# Fitting a nanobody to the helical face of FliS

A lone tryptophan marks this site on FliS, the flagellar export chaperone from Desulfurobacterium. It lies on a helical surface among leucines and isoleucines, bordered by polar and charged side chains. The binder is a 119-residue nanobody. All structures and binding outcomes here come from computation, and none from experiment.

Target sequence: MVNPYLKMDVETASPIRQLVMLYEKAILCMEIAAKAVQENDVKTKINNILRAHDIVRVLNASLDMEKGGEIAKNLRSLYDFIEEALLKVNATDDVELLKRLIEIMSDLKSAWEELESRL

Starting nanobody: EVQLQESGGGLVQAGGSLRLSCAASGRTSRIKIMGWFRQAPGKEREFVAEILLLIGLTYYADSVKGRFTISRDNAKNTVYLQMNSLKPEDTAVYYCAASFNPKTKTYYWGQGTQVTVSS

Residues are numbered sequentially along each chain, without an antibody numbering scheme. Substitutions are always in the binder, and each mutant is built on and compared with the template, the best design so far.

## CDR2 against the helices

What do Leu54Lys and Ile55Val do together? The binder's Leu54 rests on the target's Leu78 and Leu108. Its neighbour Ile55 lies against the target's Asn74, Leu75 and Leu108, with a backbone hydrogen bond to Asn74.

Result: The mutant is expected to be a much weaker binder, and no reliable binding pose emerges. A charge among leucines is probably costly, though the shorter valine may share the blame.

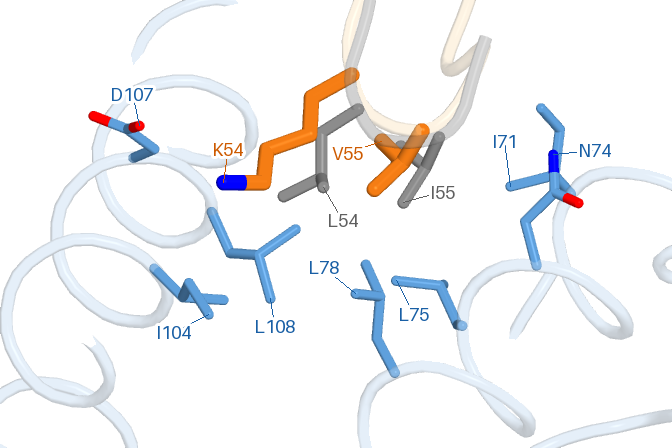
Leu54Lys and Ile55Val beside the target's Asn74, Leu75, Leu78 and Leu108, with old side chains in gray, new ones in orange and target residues in blue. Here and below, any dashes link polar atoms that lie close in one sampled model; a bond that most other predictions lack is treated as absent in the text.

How does Leu52Arg fare? In the template, Leu52 only grazes the target's Leu108 and Ala111.

Result: This is expected to be a stronger binder, and it becomes the template. Arg52 forms a salt bridge with the target's Asp107, hydrogen-bonds to Ser110, including its backbone, and leans on Ser110 and Ala111. The binder's Lys32 gives up its own bridge to Asp107. Arginine's length and charge seem to reach polar partners that leucine cannot use.

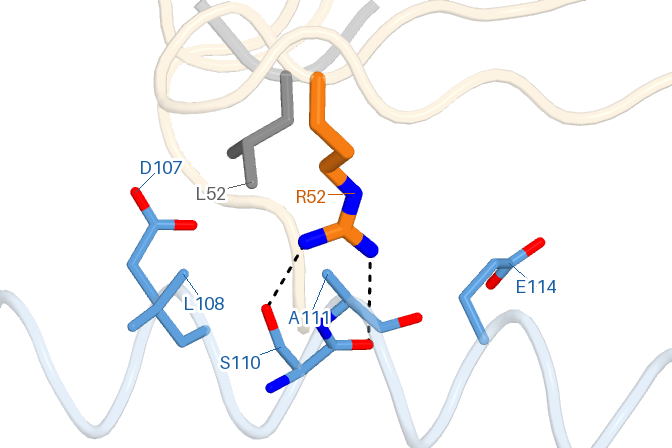
Leu52Arg with the target's Asp107, Ser110, Ala111 and Glu114.

What happens with Arg52Thr? It puts a small polar side chain in place of the arginine that engages the target's Asp107, Ser110 and Ala111.

Result: Much weaker binding is expected, with no dependable placement on FliS. Threonine can hydrogen-bond, but it is uncharged and probably too short for these partners.

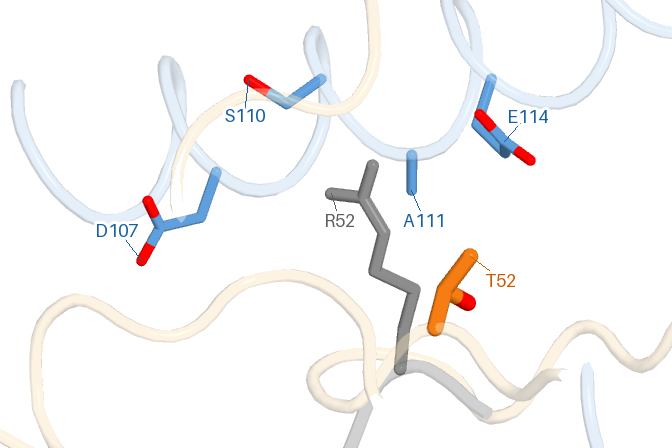
Arg52Thr near the target's Asp107, Ser110, Ala111 and Glu114.

## The polar border of the site

Where do Tyr59Trp and Pro102Ser lead? The binder's Tyr59 hydrogen-bonds to the backbone of the target's Ala111 and covers Glu114, Leu115 and Arg118. Pro102, in CDR3, just brushes the target's Asp107 and Ser110.

Result: The pair is expected to give a weaker binder. Trp59 covers the same residues but loses the hydrogen bond, while Ser102 gains one to the target's Ser110. The missing tyrosine hydroxyl is a plausible cause, although neither substitution is isolated.

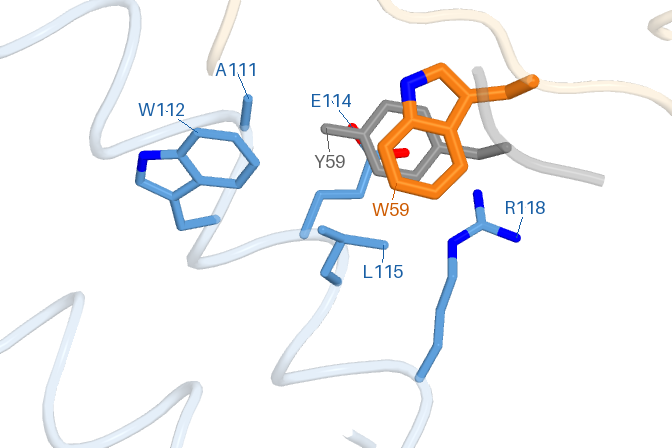
Tyr59Trp with the target's Ala111, Glu114, Leu115 and Arg118.

What about Arg52Ile? A branched hydrocarbon replaces the template's arginine, which pairs with the target's Asp107 and bonds to Ser110.

Result: The mutant is expected to be a far weaker binder, and its position on the target is uncertain. Isoleucine's side chain can make neither of those interactions, and its branch next to the backbone may fit poorly too.

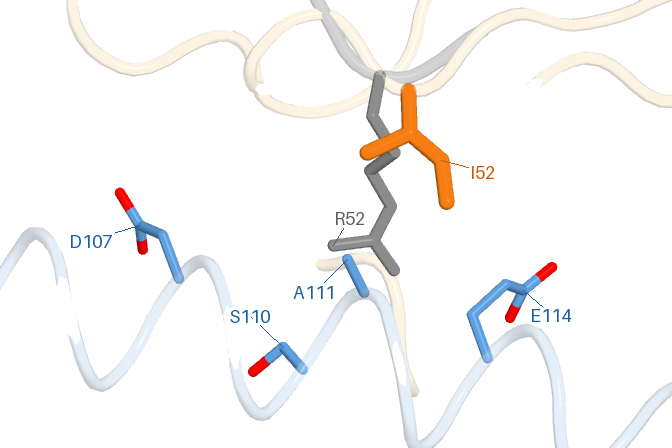
Arg52Ile beside the target's Asp107, Ser110, Ala111 and Glu114.

How do Lys32Arg and Pro102Met compare with the template? Lys32, in CDR1, now has only slight contact with the target's Asp107, and Pro102 skims Asp107 and Ser110.

Result: A weaker binder is expected. Arg32 bridges to the target's Glu103 and Asp107, and Met102 settles against Asp107 and Ser110. However, the binder's Arg52 loses its bridge to Asp107 and its bond to the Ser110 backbone. The longer side chains may crowd it, so new contacts come at the expense of existing ones.

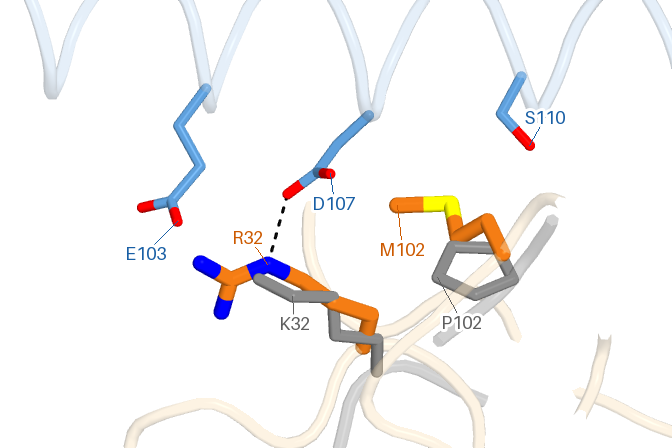
Lys32Arg and Pro102Met with the target's Glu103, Asp107 and Ser110.

What follows from Arg52Leu with Lys103His? The first restores the original residue where arginine meets the target's Asp107, Ser110 and Ala111. The second replaces a binder lysine lying near a like charge, the target's Lys109.

Result: This mutant is expected to be a weaker binder. Leu52 again only grazes the target's Leu108 and Ala111, and His103 skims Ser110 and Glu113. Any relief from repulsion apparently fails to offset the loss of arginine.

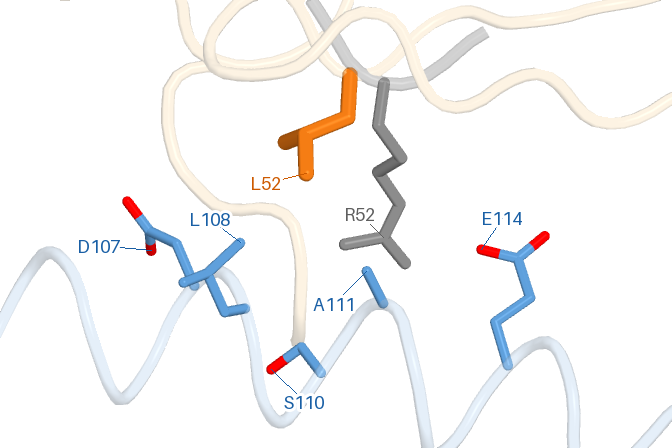
Arg52Leu near the target's Asp107, Leu108, Ser110 and Ala111.

And Arg52Val combined with Phe100Leu? The binder's Arg52 holds the target's Asp107 and Ser110, whereas its Phe100 makes no lasting contact with FliS.

Result: The expectation is a much weaker binder, without a trustworthy pose. Valine branches next to the backbone, as threonine and isoleucine do, so that shape may suit position 52 especially badly. A contribution from Phe100Leu cannot be excluded.

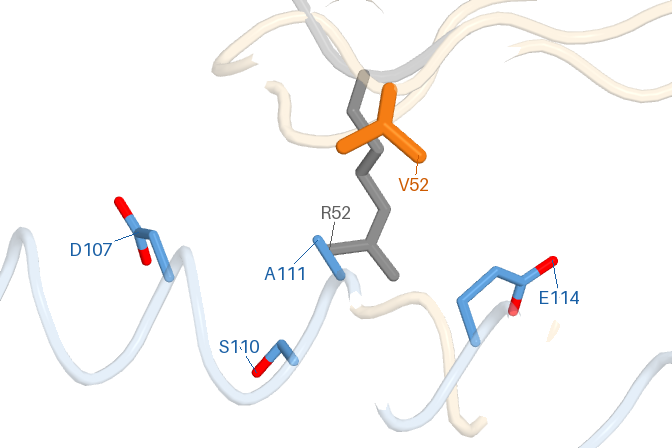
Arg52Val with the target's Asp107, Ser110, Ala111 and Glu114.

## Around the target's Trp112 and along CDR3

What is the effect of Leu57Met and Phe100Tyr? The binder's Leu57 sits against the target's Ala111 and Trp112, while Phe100 has no consistent partner on the target.

Result: The mutant is expected to be a stronger binder, and both substitutions enter the template. Met57 spans the target's Ile71, Trp112 and Leu115, and Tyr100 still has no regular contact. The binder's Arg52 switches its salt bridge from Asp107 to Glu114, and its Arg30 pairs with the target's Glu103. Flexible methionine may fit this hydrophobic patch better, but an indirect effect of Tyr100 is also possible.

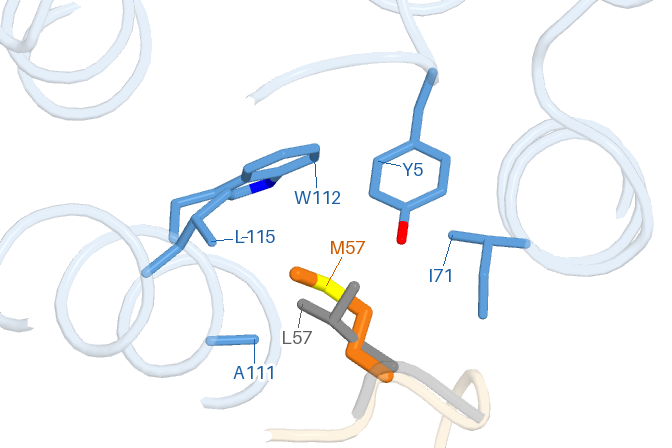
Leu57Met among the target's Ile71, Ala111, Trp112 and Leu115.

How does the interface respond to Leu54Gly and Tyr59Gln? The binder's Leu54 touches the target's Leu78, Asp107 and Leu108. Tyr59 bonds to the target's Ala111 backbone and lies across Glu114, Leu115 and Arg118.

Result: Binding is expected to be far weaker, and the complex has no convincing arrangement. Losing both a leucine and an aromatic ring probably removes too much nonpolar surface, though their shares are unknown.

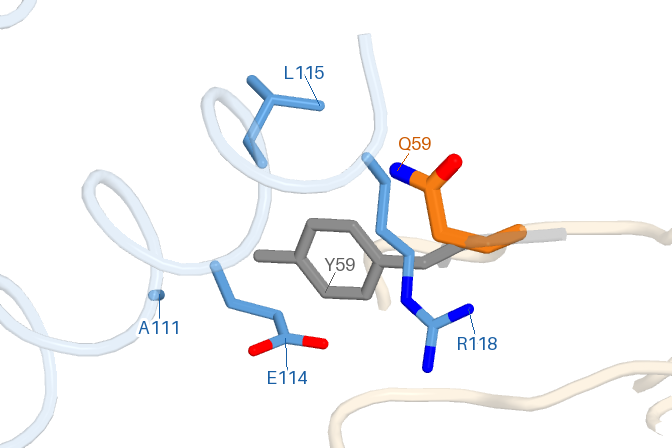
Tyr59Gln beside the target's Ala111, Glu114, Leu115 and Arg118.

What does Thr104Gly do? This CDR3 threonine is not in regular contact with FliS.

Result: The mutant is expected to bind about as well as the template, which is kept. Gly104 also stays clear of the target. Some contacts of the binder's Arg52 and Pro102 shift, but the threonine side chain itself seems to contribute little.

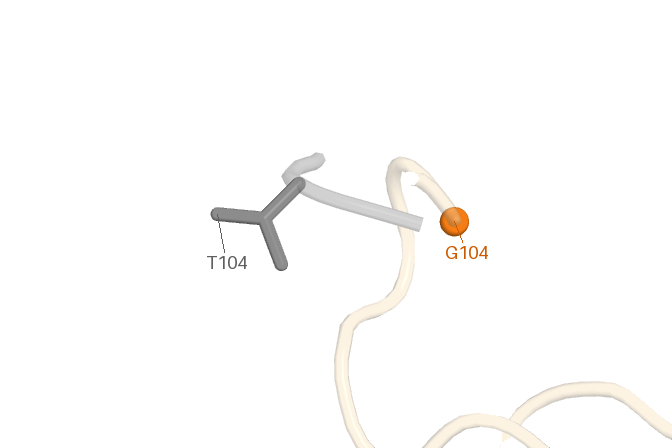
Thr104Gly, with the old binder laid onto the new pose and no target residue close enough to be drawn.

What comes of Pro102Val? In the current template, Pro102 rests against the target's Ser110.

Result: A stronger binder is expected, and Val102 is carried forward. It contacts both Asp107 and Ser110 of the target, while the binder's Lys32 regains its bridge to Asp107 and Arg30 loses its bridge to Glu103. Methionine reached the same residues earlier, in a double mutant predicted to be weaker, so valine's compactness may matter as well as its contacts.

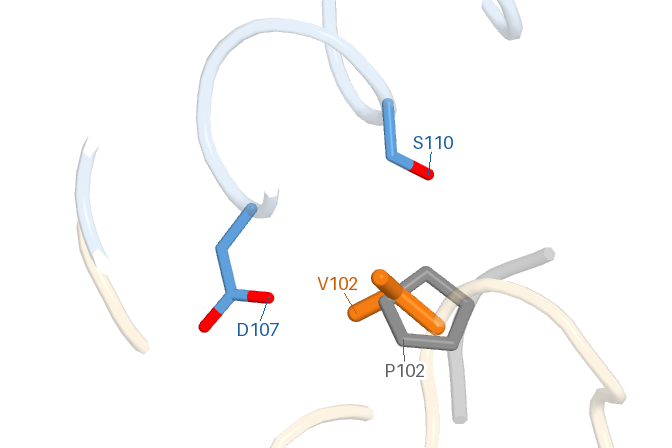
Pro102Val with the target's Asp107 and Ser110.

## The CDR2 side chains from 52 to 59

How does Tyr59Leu behave? The template's tyrosine bonds to the backbone of the target's Ala111 and lies over Ala111, Glu114, Leu115 and Arg118.

Result: It is expected to be a much weaker binder. Leu59 retains the target's Glu114 and Arg118 but loses Leu115 and the hydrogen bond, and the binder's Arg52 lets go of Glu114. This single substitution suggests that hydrophobicity is not enough: the position seems to need a ring that carries a hydroxyl.

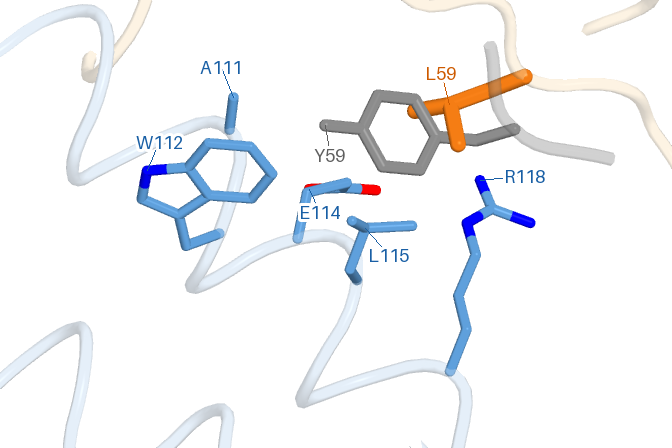
Tyr59Leu near the target's Ala111, Glu114, Leu115 and Arg118.

What changes with Leu54Trp? A large aromatic replaces the leucine that sits on the target's Leu78 and Leu108.

Result: Expected binding falls sharply. Trp54 meets the target's Ile104 instead of those leucines, and the binder's Ile55 no longer nestles against Asn74. The indole is probably too bulky for the space leucine fills.

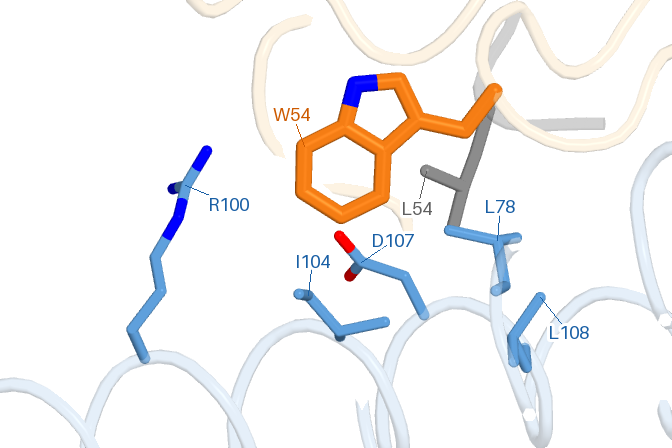
Leu54Trp with the target's Leu78, Ile104 and Leu108.

Where do Met57Ile and Tyr59Glu leave the design? The binder's Met57 touches the target's Ile71, Ala111, Trp112 and Leu115, and Tyr59 extends from Ala111 to Arg118.

Result: This is expected to be a far weaker binder, with no credible docked position. Glutamate removes the ring and brings negative charge near the target's Glu114, while isoleucine lacks methionine's reach. Either could be responsible.

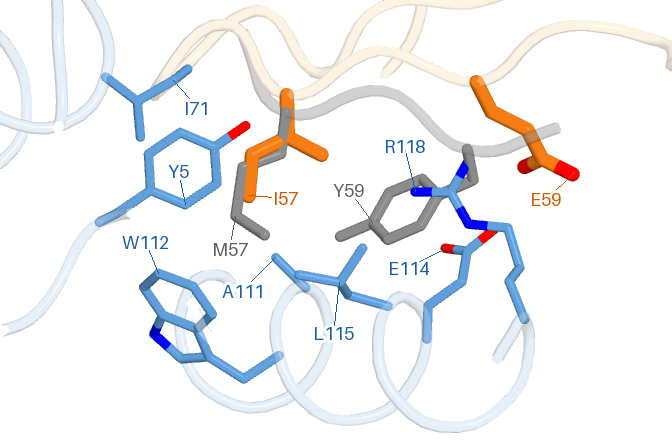
Met57Ile and Tyr59Glu among the target's Ile71, Trp112, Glu114 and Leu115.

What about Arg52His? The template's arginine now hydrogen-bonds to the target's Ser110, leans on Ala111 and forms a salt bridge with Glu114.

Result: A much weaker binder is expected. His52 keeps the target's Ala111 and hydrogen-bonds to Glu114, but the salt bridge and the Ser110 bond disappear. Shorter and mostly uncharged, histidine appears a poor stand-in for arginine.

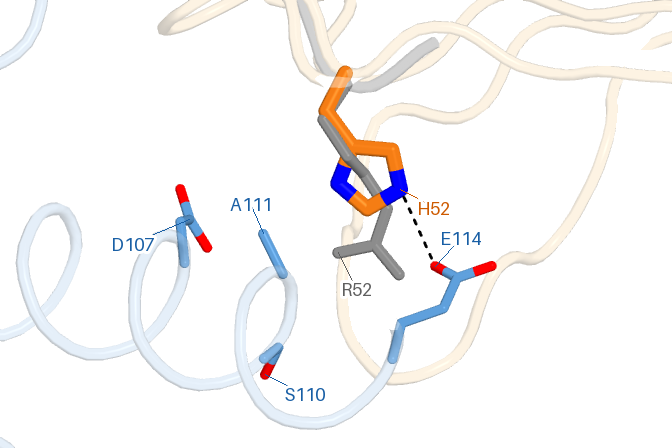
Arg52His beside the target's Ser110, Ala111 and Glu114.

How do Arg52Ala and Met57Leu act together? The binder's Arg52 engages the target's Ser110, Ala111 and Glu114, and Met57 covers Ile71, Ala111, Trp112 and Leu115.

Result: The mutant is expected to bind far more weakly. Ala52 hardly reaches the target's Ala111, while Leu57 touches Met1, Ile71, Ala111 and Trp112 but not Leu115. Given the other position 52 mutants, the missing arginine is the likelier main cause.

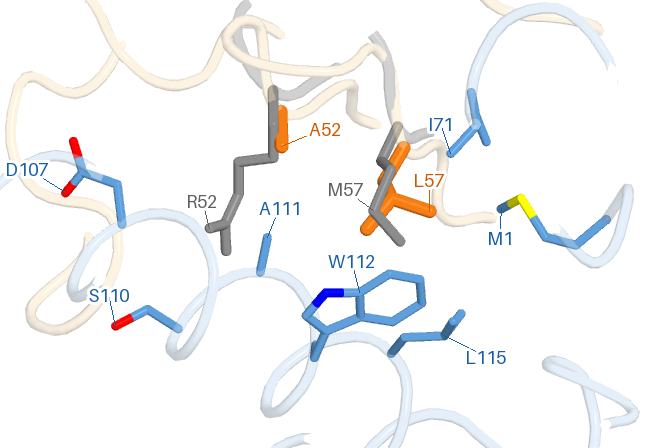
Arg52Ala and Met57Leu with the target's Ile71, Ser110, Ala111 and Trp112.

What happens when Met57Leu is paired with Val102Gly? The binder's Met57 fills the patch around the target's Trp112, and Val102 lies against Asp107 and Ser110.

Result: This one is expected to be a weaker binder. Leu57 keeps only the target's Trp112, and Gly102 scarcely meets Asp107 and Ser110. The binder's Arg52 moves from Glu114 back to Asp107, and Lys32 loses its bridge there. Looser packing at either substituted position could explain the decline.

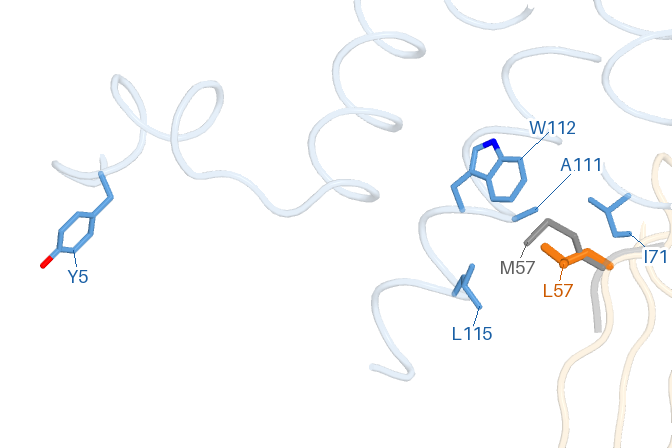
Met57Leu near the target's Ile71, Ala111, Trp112 and Leu115.

## What FliS wants from a binder

The best design overall carries Leu52Arg, Leu57Met, Phe100Tyr and Pro102Val. It is expected to be a much stronger binder than the starting nanobody, and its interface is modelled with confidence.

Final nanobody: EVQLQESGGGLVQAGGSLRLSCAASGRTSRIKIMGWFRQAPGKEREFVAEIRLLIGMTYYADSVKGRFTISRDNAKNTVYLQMNSLKPEDTAVYYCAASYNVKTKTYYWGQGTQVTVSS

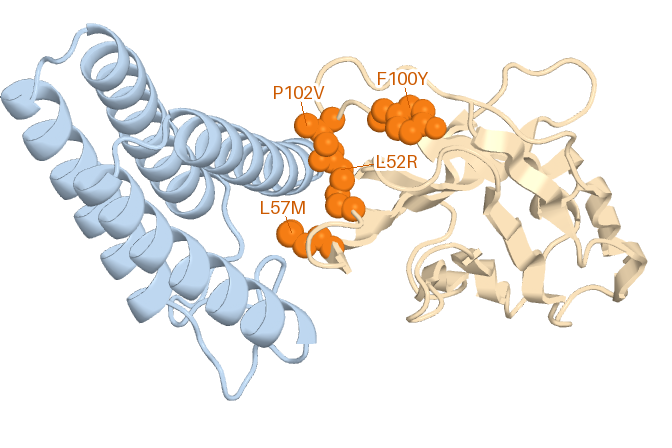
The final complex, with the target in pale blue, the binder in pale orange and side chains that differ from the start as orange spheres.

The predictions favor an interface carried by CDR2. At its hydrophobic centre, the binder's Leu54 and Ile55 cover the target's Leu75, Leu78 and Leu108, and Met57 lies against Ile71, Trp112 and Leu115, although methionine's advantage is never tested alone. Position 59 favors tyrosine, which combines a broad ring with a hydrogen bond to the target's Ala111 backbone.

Along the acidic border, the predictions favor positive charge. Above all that means arginine at binder position 52, reaching the target's Ser110 and either Asp107 or Glu114. The binder's Lys32 pairs with the target's Glu103 and Asp107, and its Lys105 with Glu114. A compact valine suits binder position 102, while position 104 tolerates glycine.

The predictions argue against short or uncharged side chains at binder position 52, against giving up Tyr59, and against tryptophan at position 54. Lysine and glycine at 54 also look unfavorable, though each appears only alongside another substitution.